Biochemist: The surface our nanobody covers is a pair of helices and their adjoining loops on a FaeA/PapI family transcriptional regulator from Enterobacteriaceae.

The target is: MTSLFNMIDANRDNLSNSSGSILQGKMHTVLMVVCGAGEEGLTTREIAELSDMSVYAARNWLLKLEEEGHIYKSSRPRNTTWHVILR

The starting nanobody is: DVQLVESGGGLVNPGGSLRLSCAASGRSYSALTMGWFRQAPGKEREFVVAINLGGRTKDAVSLEGRFTISRDNAKNTVYLQINSLRPEDTAVYYCASGRVARLSRATEPGAWAYWGQGTLVTVSS

Predicted structure:
Amino acid sequence: MTSLFNMIDANRDNLSNSSGSILQGKMHTVLMVVCGAGEEGLTTREIAELSDMSVYAARNWLLKLEEEGHIYKSSRPRNTTWHVILR
Amino acid sequence: DVQLVESGGGLVNPGGSLRLSCAASGRSYSALTMGWFRQAPGKEREFVVAINLGGRTKDAVSLEGRFTISRDNAKNTVYLQINSLRPEDTAVYYCASGRVARLSRATEPGAWAYWGQGTLVTVSS
């Protein structure tokens, strides 16, 4: 819980100081949505809607965040949801 | 838990404008959707407008576009701009927060997990 807060705050500060890839801002927005999802997680479609982007764009950001070790997907029967990796 | 604090209420003349603010603190990252409701004396709380984290909005059709929401994600703050104020806009305005994934569900007070204490707007008659 605490390390998640620190990660979100550090990413926010870095993005605010960046010369400003709008793509970094969208990745941060997707991460914030997944962080707010709680233990239930959210589907890719729900994340796309909350982030105001296409499902395709959200999926690409989610895959990048997974590759970087910030989130994981869980494939329960019939549903795939995204979750924050907590330490 | 998210704590919501509204500000900016007051007395205004008809036809005037007012901007309300709502700052989210605590577990503010869980404020995925934020919105405004209002409650006039003797009436039920009614939906005004909502915005999600990505910036998409929904407003109550009956309010004729006079109510505009915006948010500053860096400050975890949402704003409600109220234009062309009318005496019937007199109400306590409440900020709300929740995980409302579909904005079509935003009109239901039960969809919202956290509420502010409200700020009073009085439009003189």

Structural biologist: The structures are predictions, and every effect on binding is computed from them, not measured. Numbering runs sequentially along each chain, without an antibody scheme. Each trial alters the best design so far, the template.

Biochemist: What does Ala101→Leu do in the binder's CDR3?

Structural biologist: Ala101 has no assignable partners, since the starting design cannot be placed reliably. The mutant is predicted to bind better and becomes the template. Leu101 only grazes target Glu46, Glu49 and Leu50, though its larger nonpolar surface may help the loop settle.

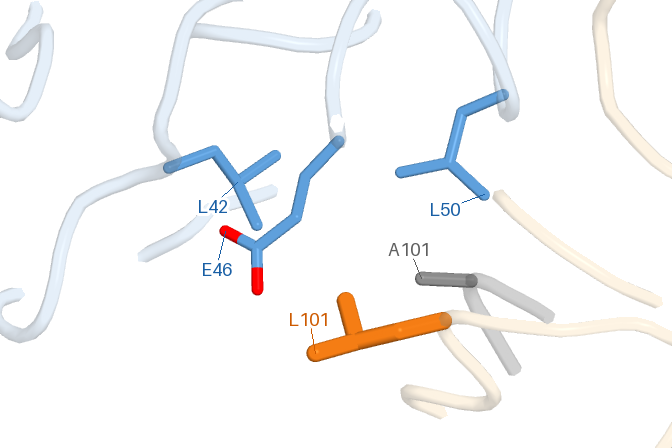
Ala101→Leu, with the old side chain gray, the new one orange, and target Leu42, Glu46 and Leu50 blue. Here and below, any dashes link polar atoms that lie close in one sampled model; the discussion ignores those that don't recur across predictions.

Biochemist: And Tyr29→Trp with Leu32→Thr, in CDR1?

Structural biologist: Both original residues rest on target Gly36, and Leu32 also meets target Val33. The pair is predicted to destabilize the complex greatly, leaving no reliable pose. Tryptophan may be too bulky or threonine too polar for this patch, but their effects cannot be separated.

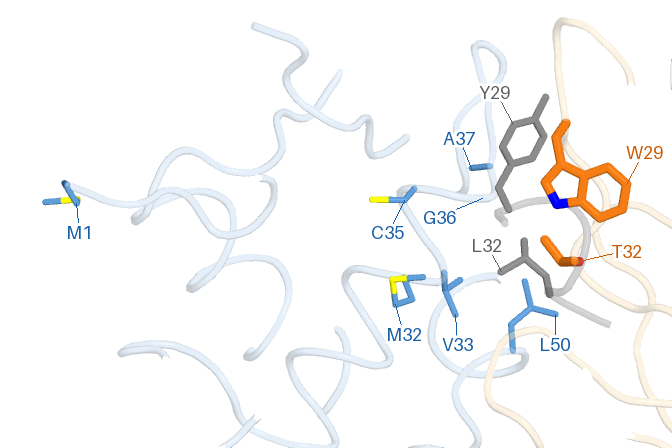
Tyr29→Trp and Leu32→Thr near target Met32, Val33, Gly36 and Leu50.

Biochemist: What about Asn52→Thr, in CDR2?

Structural biologist: Asn52 hydrogen-bonds to the backbone of target Glu49 and lies against target Leu50. With threonine, the nanobody is predicted to bind more tightly, so the mutation stays. Thr52 keeps that packing and bonds to the Leu50 backbone instead. Binder Arg56 and Leu101 gain packing against target Glu49 and Leu42, respectively, and the backbone of binder Leu103 bonds to Glu49. The shorter, branched side chain may seat both loops more snugly.

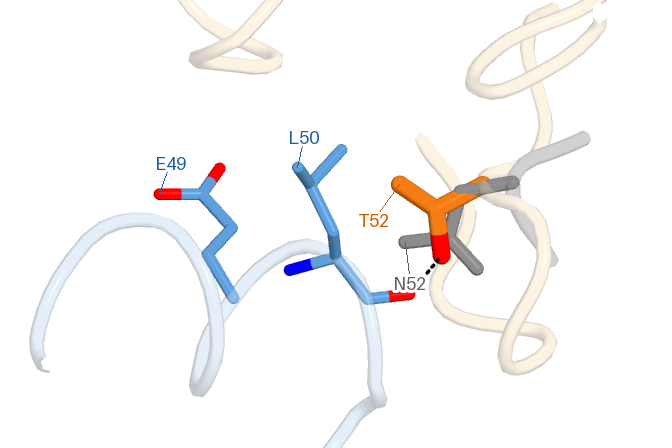
Asn52→Thr beside target Glu49 and Leu50.

Biochemist: How does Thr52→Ser fare with Arg56→Val?

Structural biologist: Besides Thr52's hold on target Leu50, this involves a busy CDR2 arginine, which lies along target Glu49 and Asp52, forms a salt bridge with Asp52 and bonds to the backbone of target Met53. The variant is predicted to bind far worse and has no dependable placement. Valine lacks arginine's reach and charge, a plausible cause.

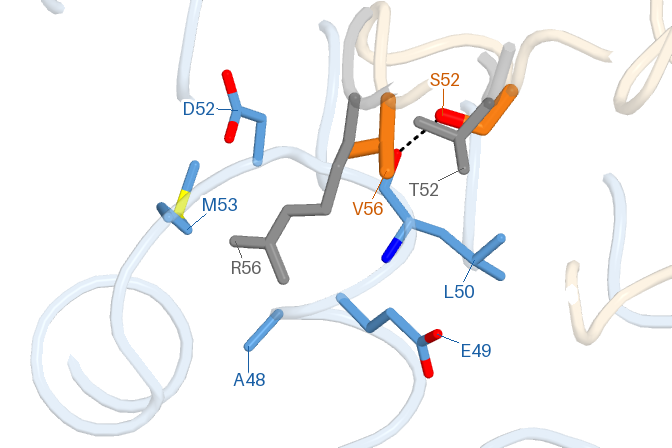
Thr52→Ser and Arg56→Val with target Glu49, Leu50, Asp52 and Met53.

Biochemist: And Thr52→Ser with Arg56→Gly?

Structural biologist: Starting from those same contacts, this pair is predicted to bind much more weakly. Ser52 preserves the bond and packing with target Leu50, whereas Gly56 hardly reaches target Asp52. That points to the missing arginine, without isolating it. New contacts from binder Tyr29, Asn73 and Asn76 apparently cannot compensate.

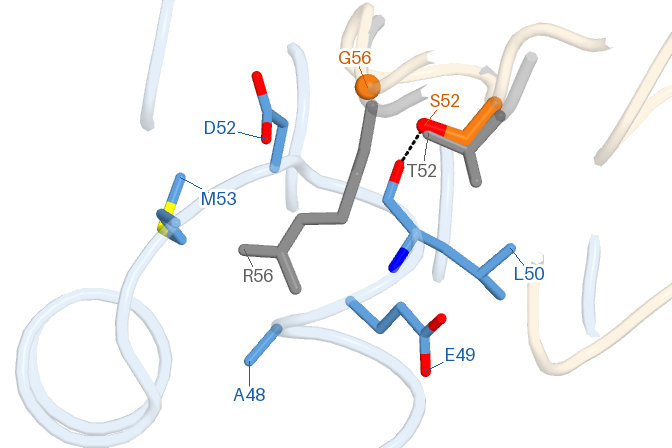
Thr52→Ser and Arg56→Gly with target Glu49, Leu50, Asp52 and Met53.

Biochemist: What happens with Gly55→Phe?

Structural biologist: This CDR2 glycine just brushes target Asp52. Phenylalanine is predicted to destabilize the complex severely. The ring finds no lasting partner, the binder shifts, and its Arg56 salt bridge moves from target Asp52 to Glu49. The loop may need a backbone shape that glycine adopts more easily.

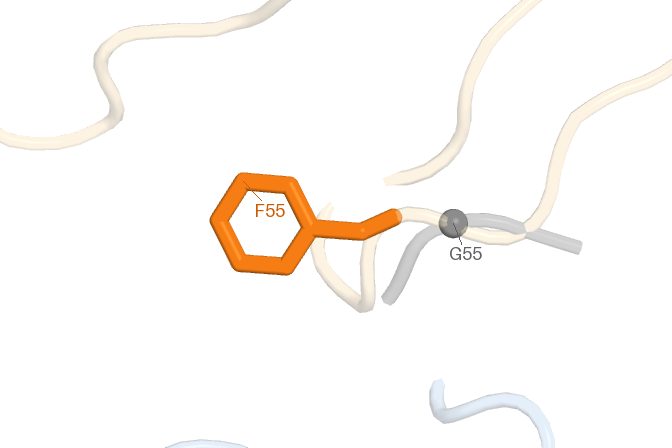
Gly55→Phe, with no target residue near enough to draw.

Biochemist: What of Tyr29→Trp with Gly54→Asp?

Structural biologist: Tyr29 now leans on target Phe5 and Gly36, while Gly54 in CDR2 shares a backbone-to-backbone hydrogen bond with target Leu50. The mutant is predicted to bind far worse, and no trustworthy pose emerges. Aspartate could strain the turn or be repelled by nearby target carboxylates, and tryptophan may contribute too.

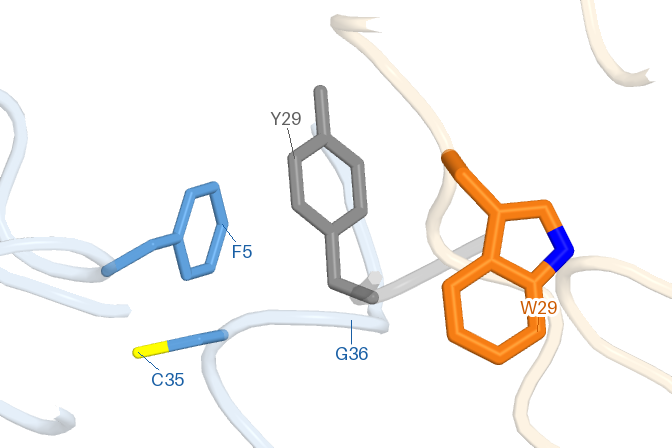
Tyr29→Trp overlaid on the template's pose, near target Phe5, Cys35 and Gly36.

Biochemist: And Tyr29→Phe with Arg99→Lys?

Structural biologist: Tyr29 has the same partners. Arg99, in CDR3, packs and forms a salt bridge with target Glu40, and bonds to the backbones of target Ala37 and Gly41. This design is predicted to bind more weakly. Phe29 only skims target Leu4, Met32 and Gly36, and Lys99 scarcely meets Glu40. Lysine keeps the charge but probably cannot reproduce arginine's spread of hydrogen bonds.

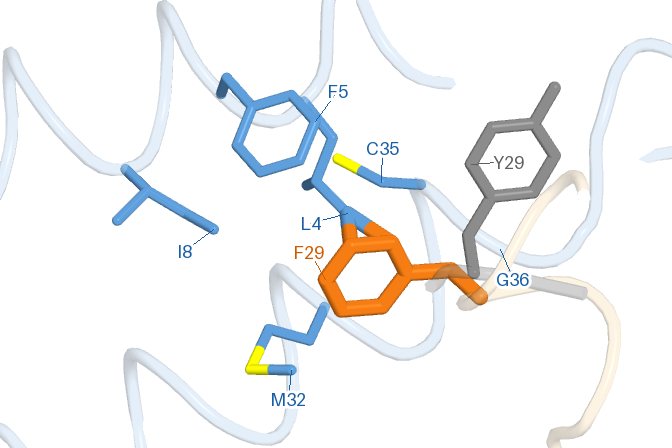
Tyr29→Phe among target Leu4, Phe5, Met32 and Gly36.

Biochemist: How about Ser28→Thr with Leu101→Pro?

Structural biologist: Ser28, in CDR1, has no consistent partner, and Leu101 sits against target Leu42 and Glu46. Together the mutations are predicted to stabilize the complex, and both enter the template. Thr28 stays unengaged, Pro101 retains only Glu46, and binder Tyr29 loses its packing on target Gly36. These contacts do not explain the gain, though proline may stiffen CDR3.

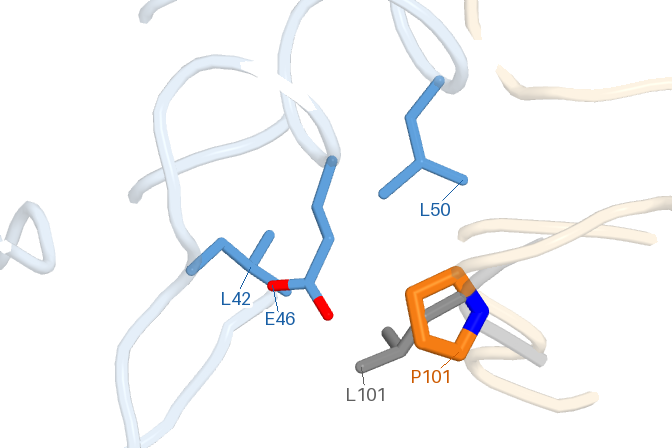
Leu101→Pro beside target Leu42, Glu46 and Leu50.

Biochemist: What does Arg56→Asp do?

Structural biologist: Arg56 still engages target Glu49, Asp52 and Met53. Reversing its charge is predicted to destabilize the complex greatly, and the binder has no convincing placement. Aspartate would face acidic neighbors. Taken with the valine and glycine trials, this suggests a need for a long, positive side chain.

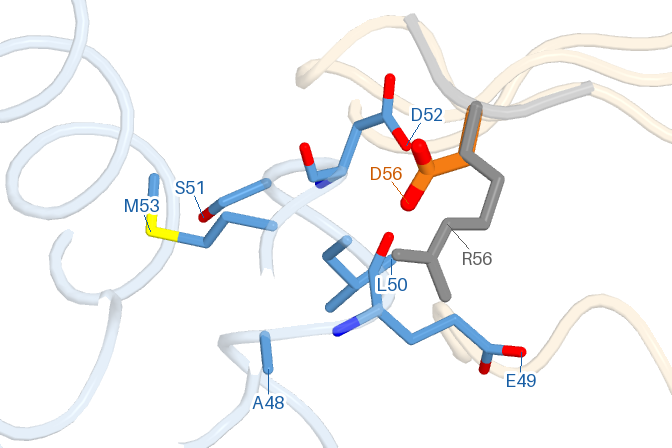
Arg56→Asp overlaid on the template's pose, near target Glu49, Asp52 and Met53.

Biochemist: And Ser30→His, in CDR1?

Structural biologist: Ser30 lightly touches target Gly36. The mutant is predicted to bind about equally well, so the template keeps serine. His30 makes the same glancing contact, probably adding little, although binder Arg102 gains packing against target Glu46.

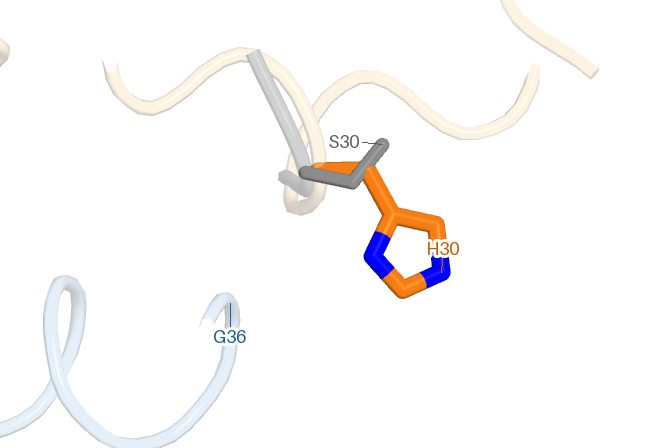
Ser30→His beside target Gly36.

Biochemist: What follows from Gly54→Ala with Pro101→Ile?

Structural biologist: Gly54 has its backbone bond to target Leu50, and Pro101 rests on target Glu46. The variant is predicted to bind much worse. Ala54 trades that bond for packing on target Ser51, and Ile101 merely grazes target Glu49. The pose moves, parting binder Tyr29, Leu53 and Arg56 from their packing on target Phe5, Met32 and Glu49, respectively, despite some new contacts. Even a methyl group may crowd the CDR2 turn, though isoleucine could share the blame.

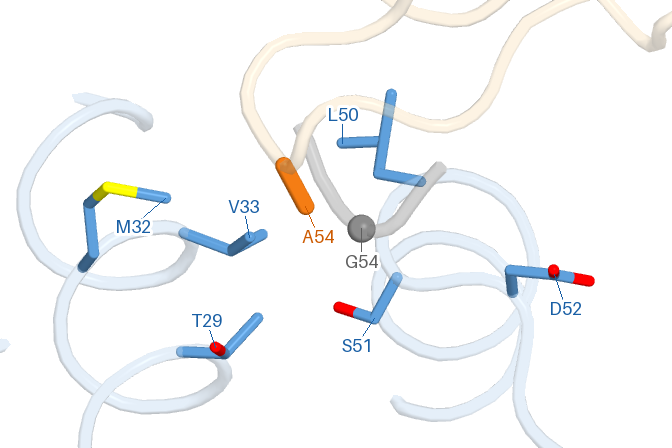
Gly54→Ala near target Met32, Leu50, Ser51 and Asp52.

Biochemist: And Tyr29→Lys with Gly54→Asp?

Structural biologist: In this template Tyr29 lies against target Leu4 and Phe5, with Gly54 bonded as before. These mutations are predicted to destabilize the complex sharply, leaving its arrangement uncertain. Lysine puts charge beside nonpolar residues, and aspartate may again disturb the turn.

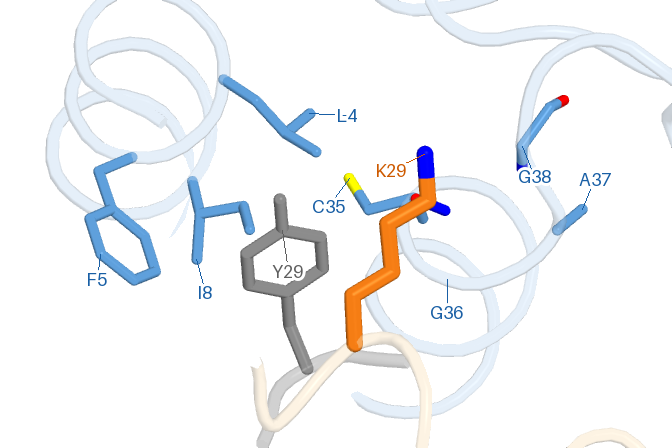
Tyr29→Lys overlaid on the template's pose, near target Leu4, Phe5 and Gly36.

Biochemist: What about Ser30→Pro with Pro101→Lys?

Structural biologist: Ser30 brushes target Gly36, and Pro101 contacts target Glu46. This design is predicted to bind more tightly and becomes the template. Pro30 nestles against target Met32. Lys101 lies along target Leu42 and Glu46, forms a salt bridge with target Glu40 and bonds to the backbone of target Gly41. Binder Arg99 gives up those last two interactions, and binder Arg102 comes near the like-charged target Arg45. Lysine's nonpolar stem and charged tip seem to suit this spot, but either mutation could drive the gain.

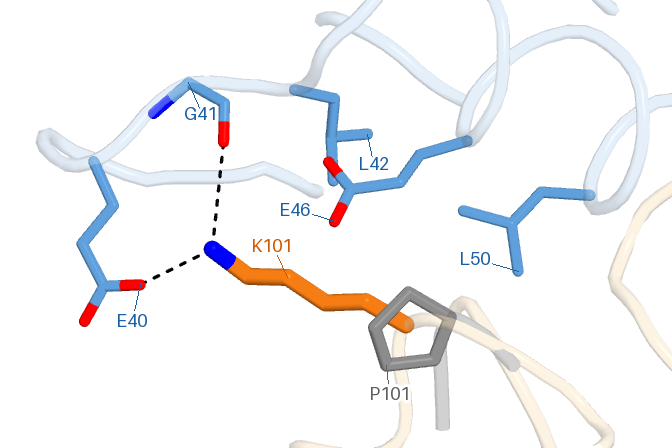
Pro101→Lys with target Glu40, Gly41, Leu42 and Glu46.

Biochemist: How do Pro30→Leu and Leu32→Arg fare?

Structural biologist: Pro30 meets target Met32, while binder Leu32 covers target Val33, Gly36 and Leu50. The pair is predicted to bind far more weakly. Leu30 has no stable contact, and Arg32 hardly reaches Gly36. Losing nonpolar packing probably outweighs the benefit to binder Arg102, which leaves target Arg45 and forms a salt bridge with target Glu46.

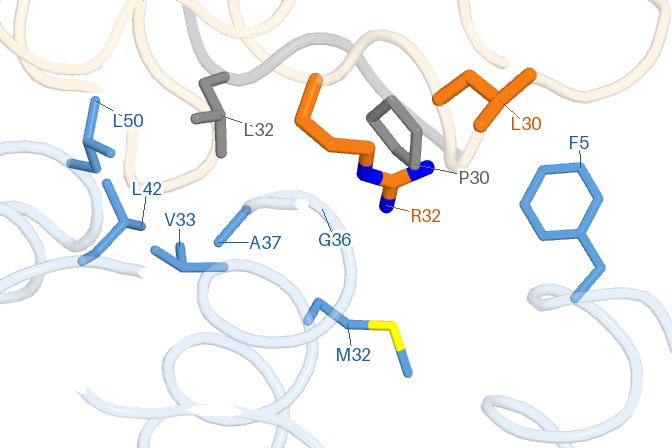
Pro30→Leu and Leu32→Arg near target Met32, Val33, Gly36 and Leu50.

Biochemist: And Leu103→Met, in CDR3?

Structural biologist: Leu103 rests on target Glu49 and bonds to it through its own backbone. Predicted binding is essentially unchanged, so leucine stays. Met103 keeps both interactions, which likely explains the tolerance. Binder Tyr29 regains target Gly36, while binder Arg56 loses its bond to target Met53.

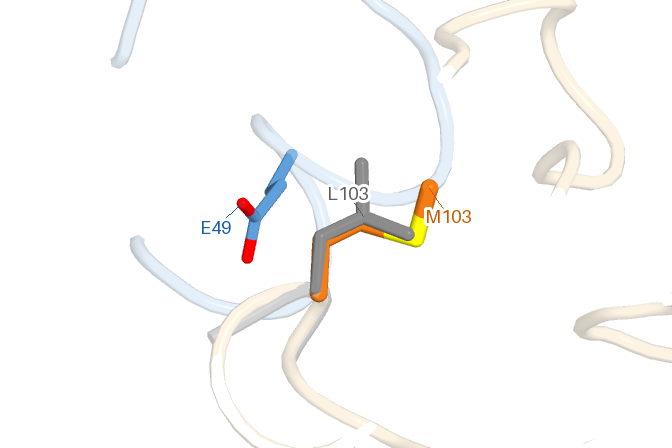
Leu103→Met beside target Glu49.

Biochemist: What happens with Leu53→Gly and Val100→Thr?

Structural biologist: Leu53, in CDR2, presses against target Met32 and Val33, and Val100, in CDR3, skims target Leu50. The mutant is predicted to bind far worse and cannot be placed with confidence. Removing leucine's hydrophobic contact seems the likelier cause, though neither mutation is tested alone.

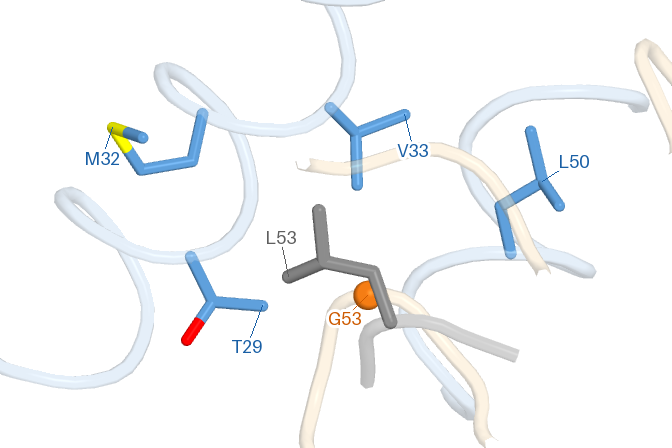
Leu53→Gly near target Thr29, Met32, Val33 and Leu50.

Biochemist: Which design comes out best overall?

Structural biologist: The one carrying Ser28→Thr, Ser30→Pro, Asn52→Thr and Ala101→Lys relative to the start. It is predicted to bind far better than the original, with a confidently modelled interface.

Its sequence is: DVQLVESGGGLVNPGGSLRLSCAASGRTYPALTMGWFRQAPGKEREFVVAITLGGRTKDAVSLEGRFTISRDNAKNTVYLQINSLRPEDTAVYYCASGRVKRLSRATEPGAWAYWGQGTLVTVSS

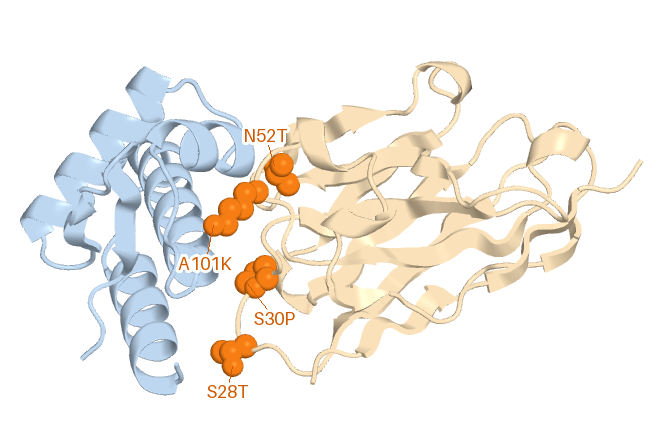
The whole final complex, with the target pale blue, the binder pale orange and side chains that differ from the start as orange spheres.

Biochemist: So what does this target want from a binder?

Structural biologist: The predictions favor nonpolar cover over target Met32, Val33, Gly36 and Leu50, supplied by binder Pro30, Leu32 and Leu53. They favor a compact CDR2, with Thr52 and Gly54 hydrogen-bonding to the target's Leu50 backbone. Long, positive side chains suit the acidic flanks, with binder Arg56 at target Asp52 and binder Lys101 at target Glu40. At binder position 103, leucine or methionine supports the backbone bond to target Glu49.

They argue against an acidic residue at binder position 56 and a bulky ring at 55. With less certainty, because the mutations come in pairs, they also disfavor shortening the binder's Arg56, replacing its Tyr29 or Gly54, making its Leu32 polar or charged, and stripping the side chain from its Leu53.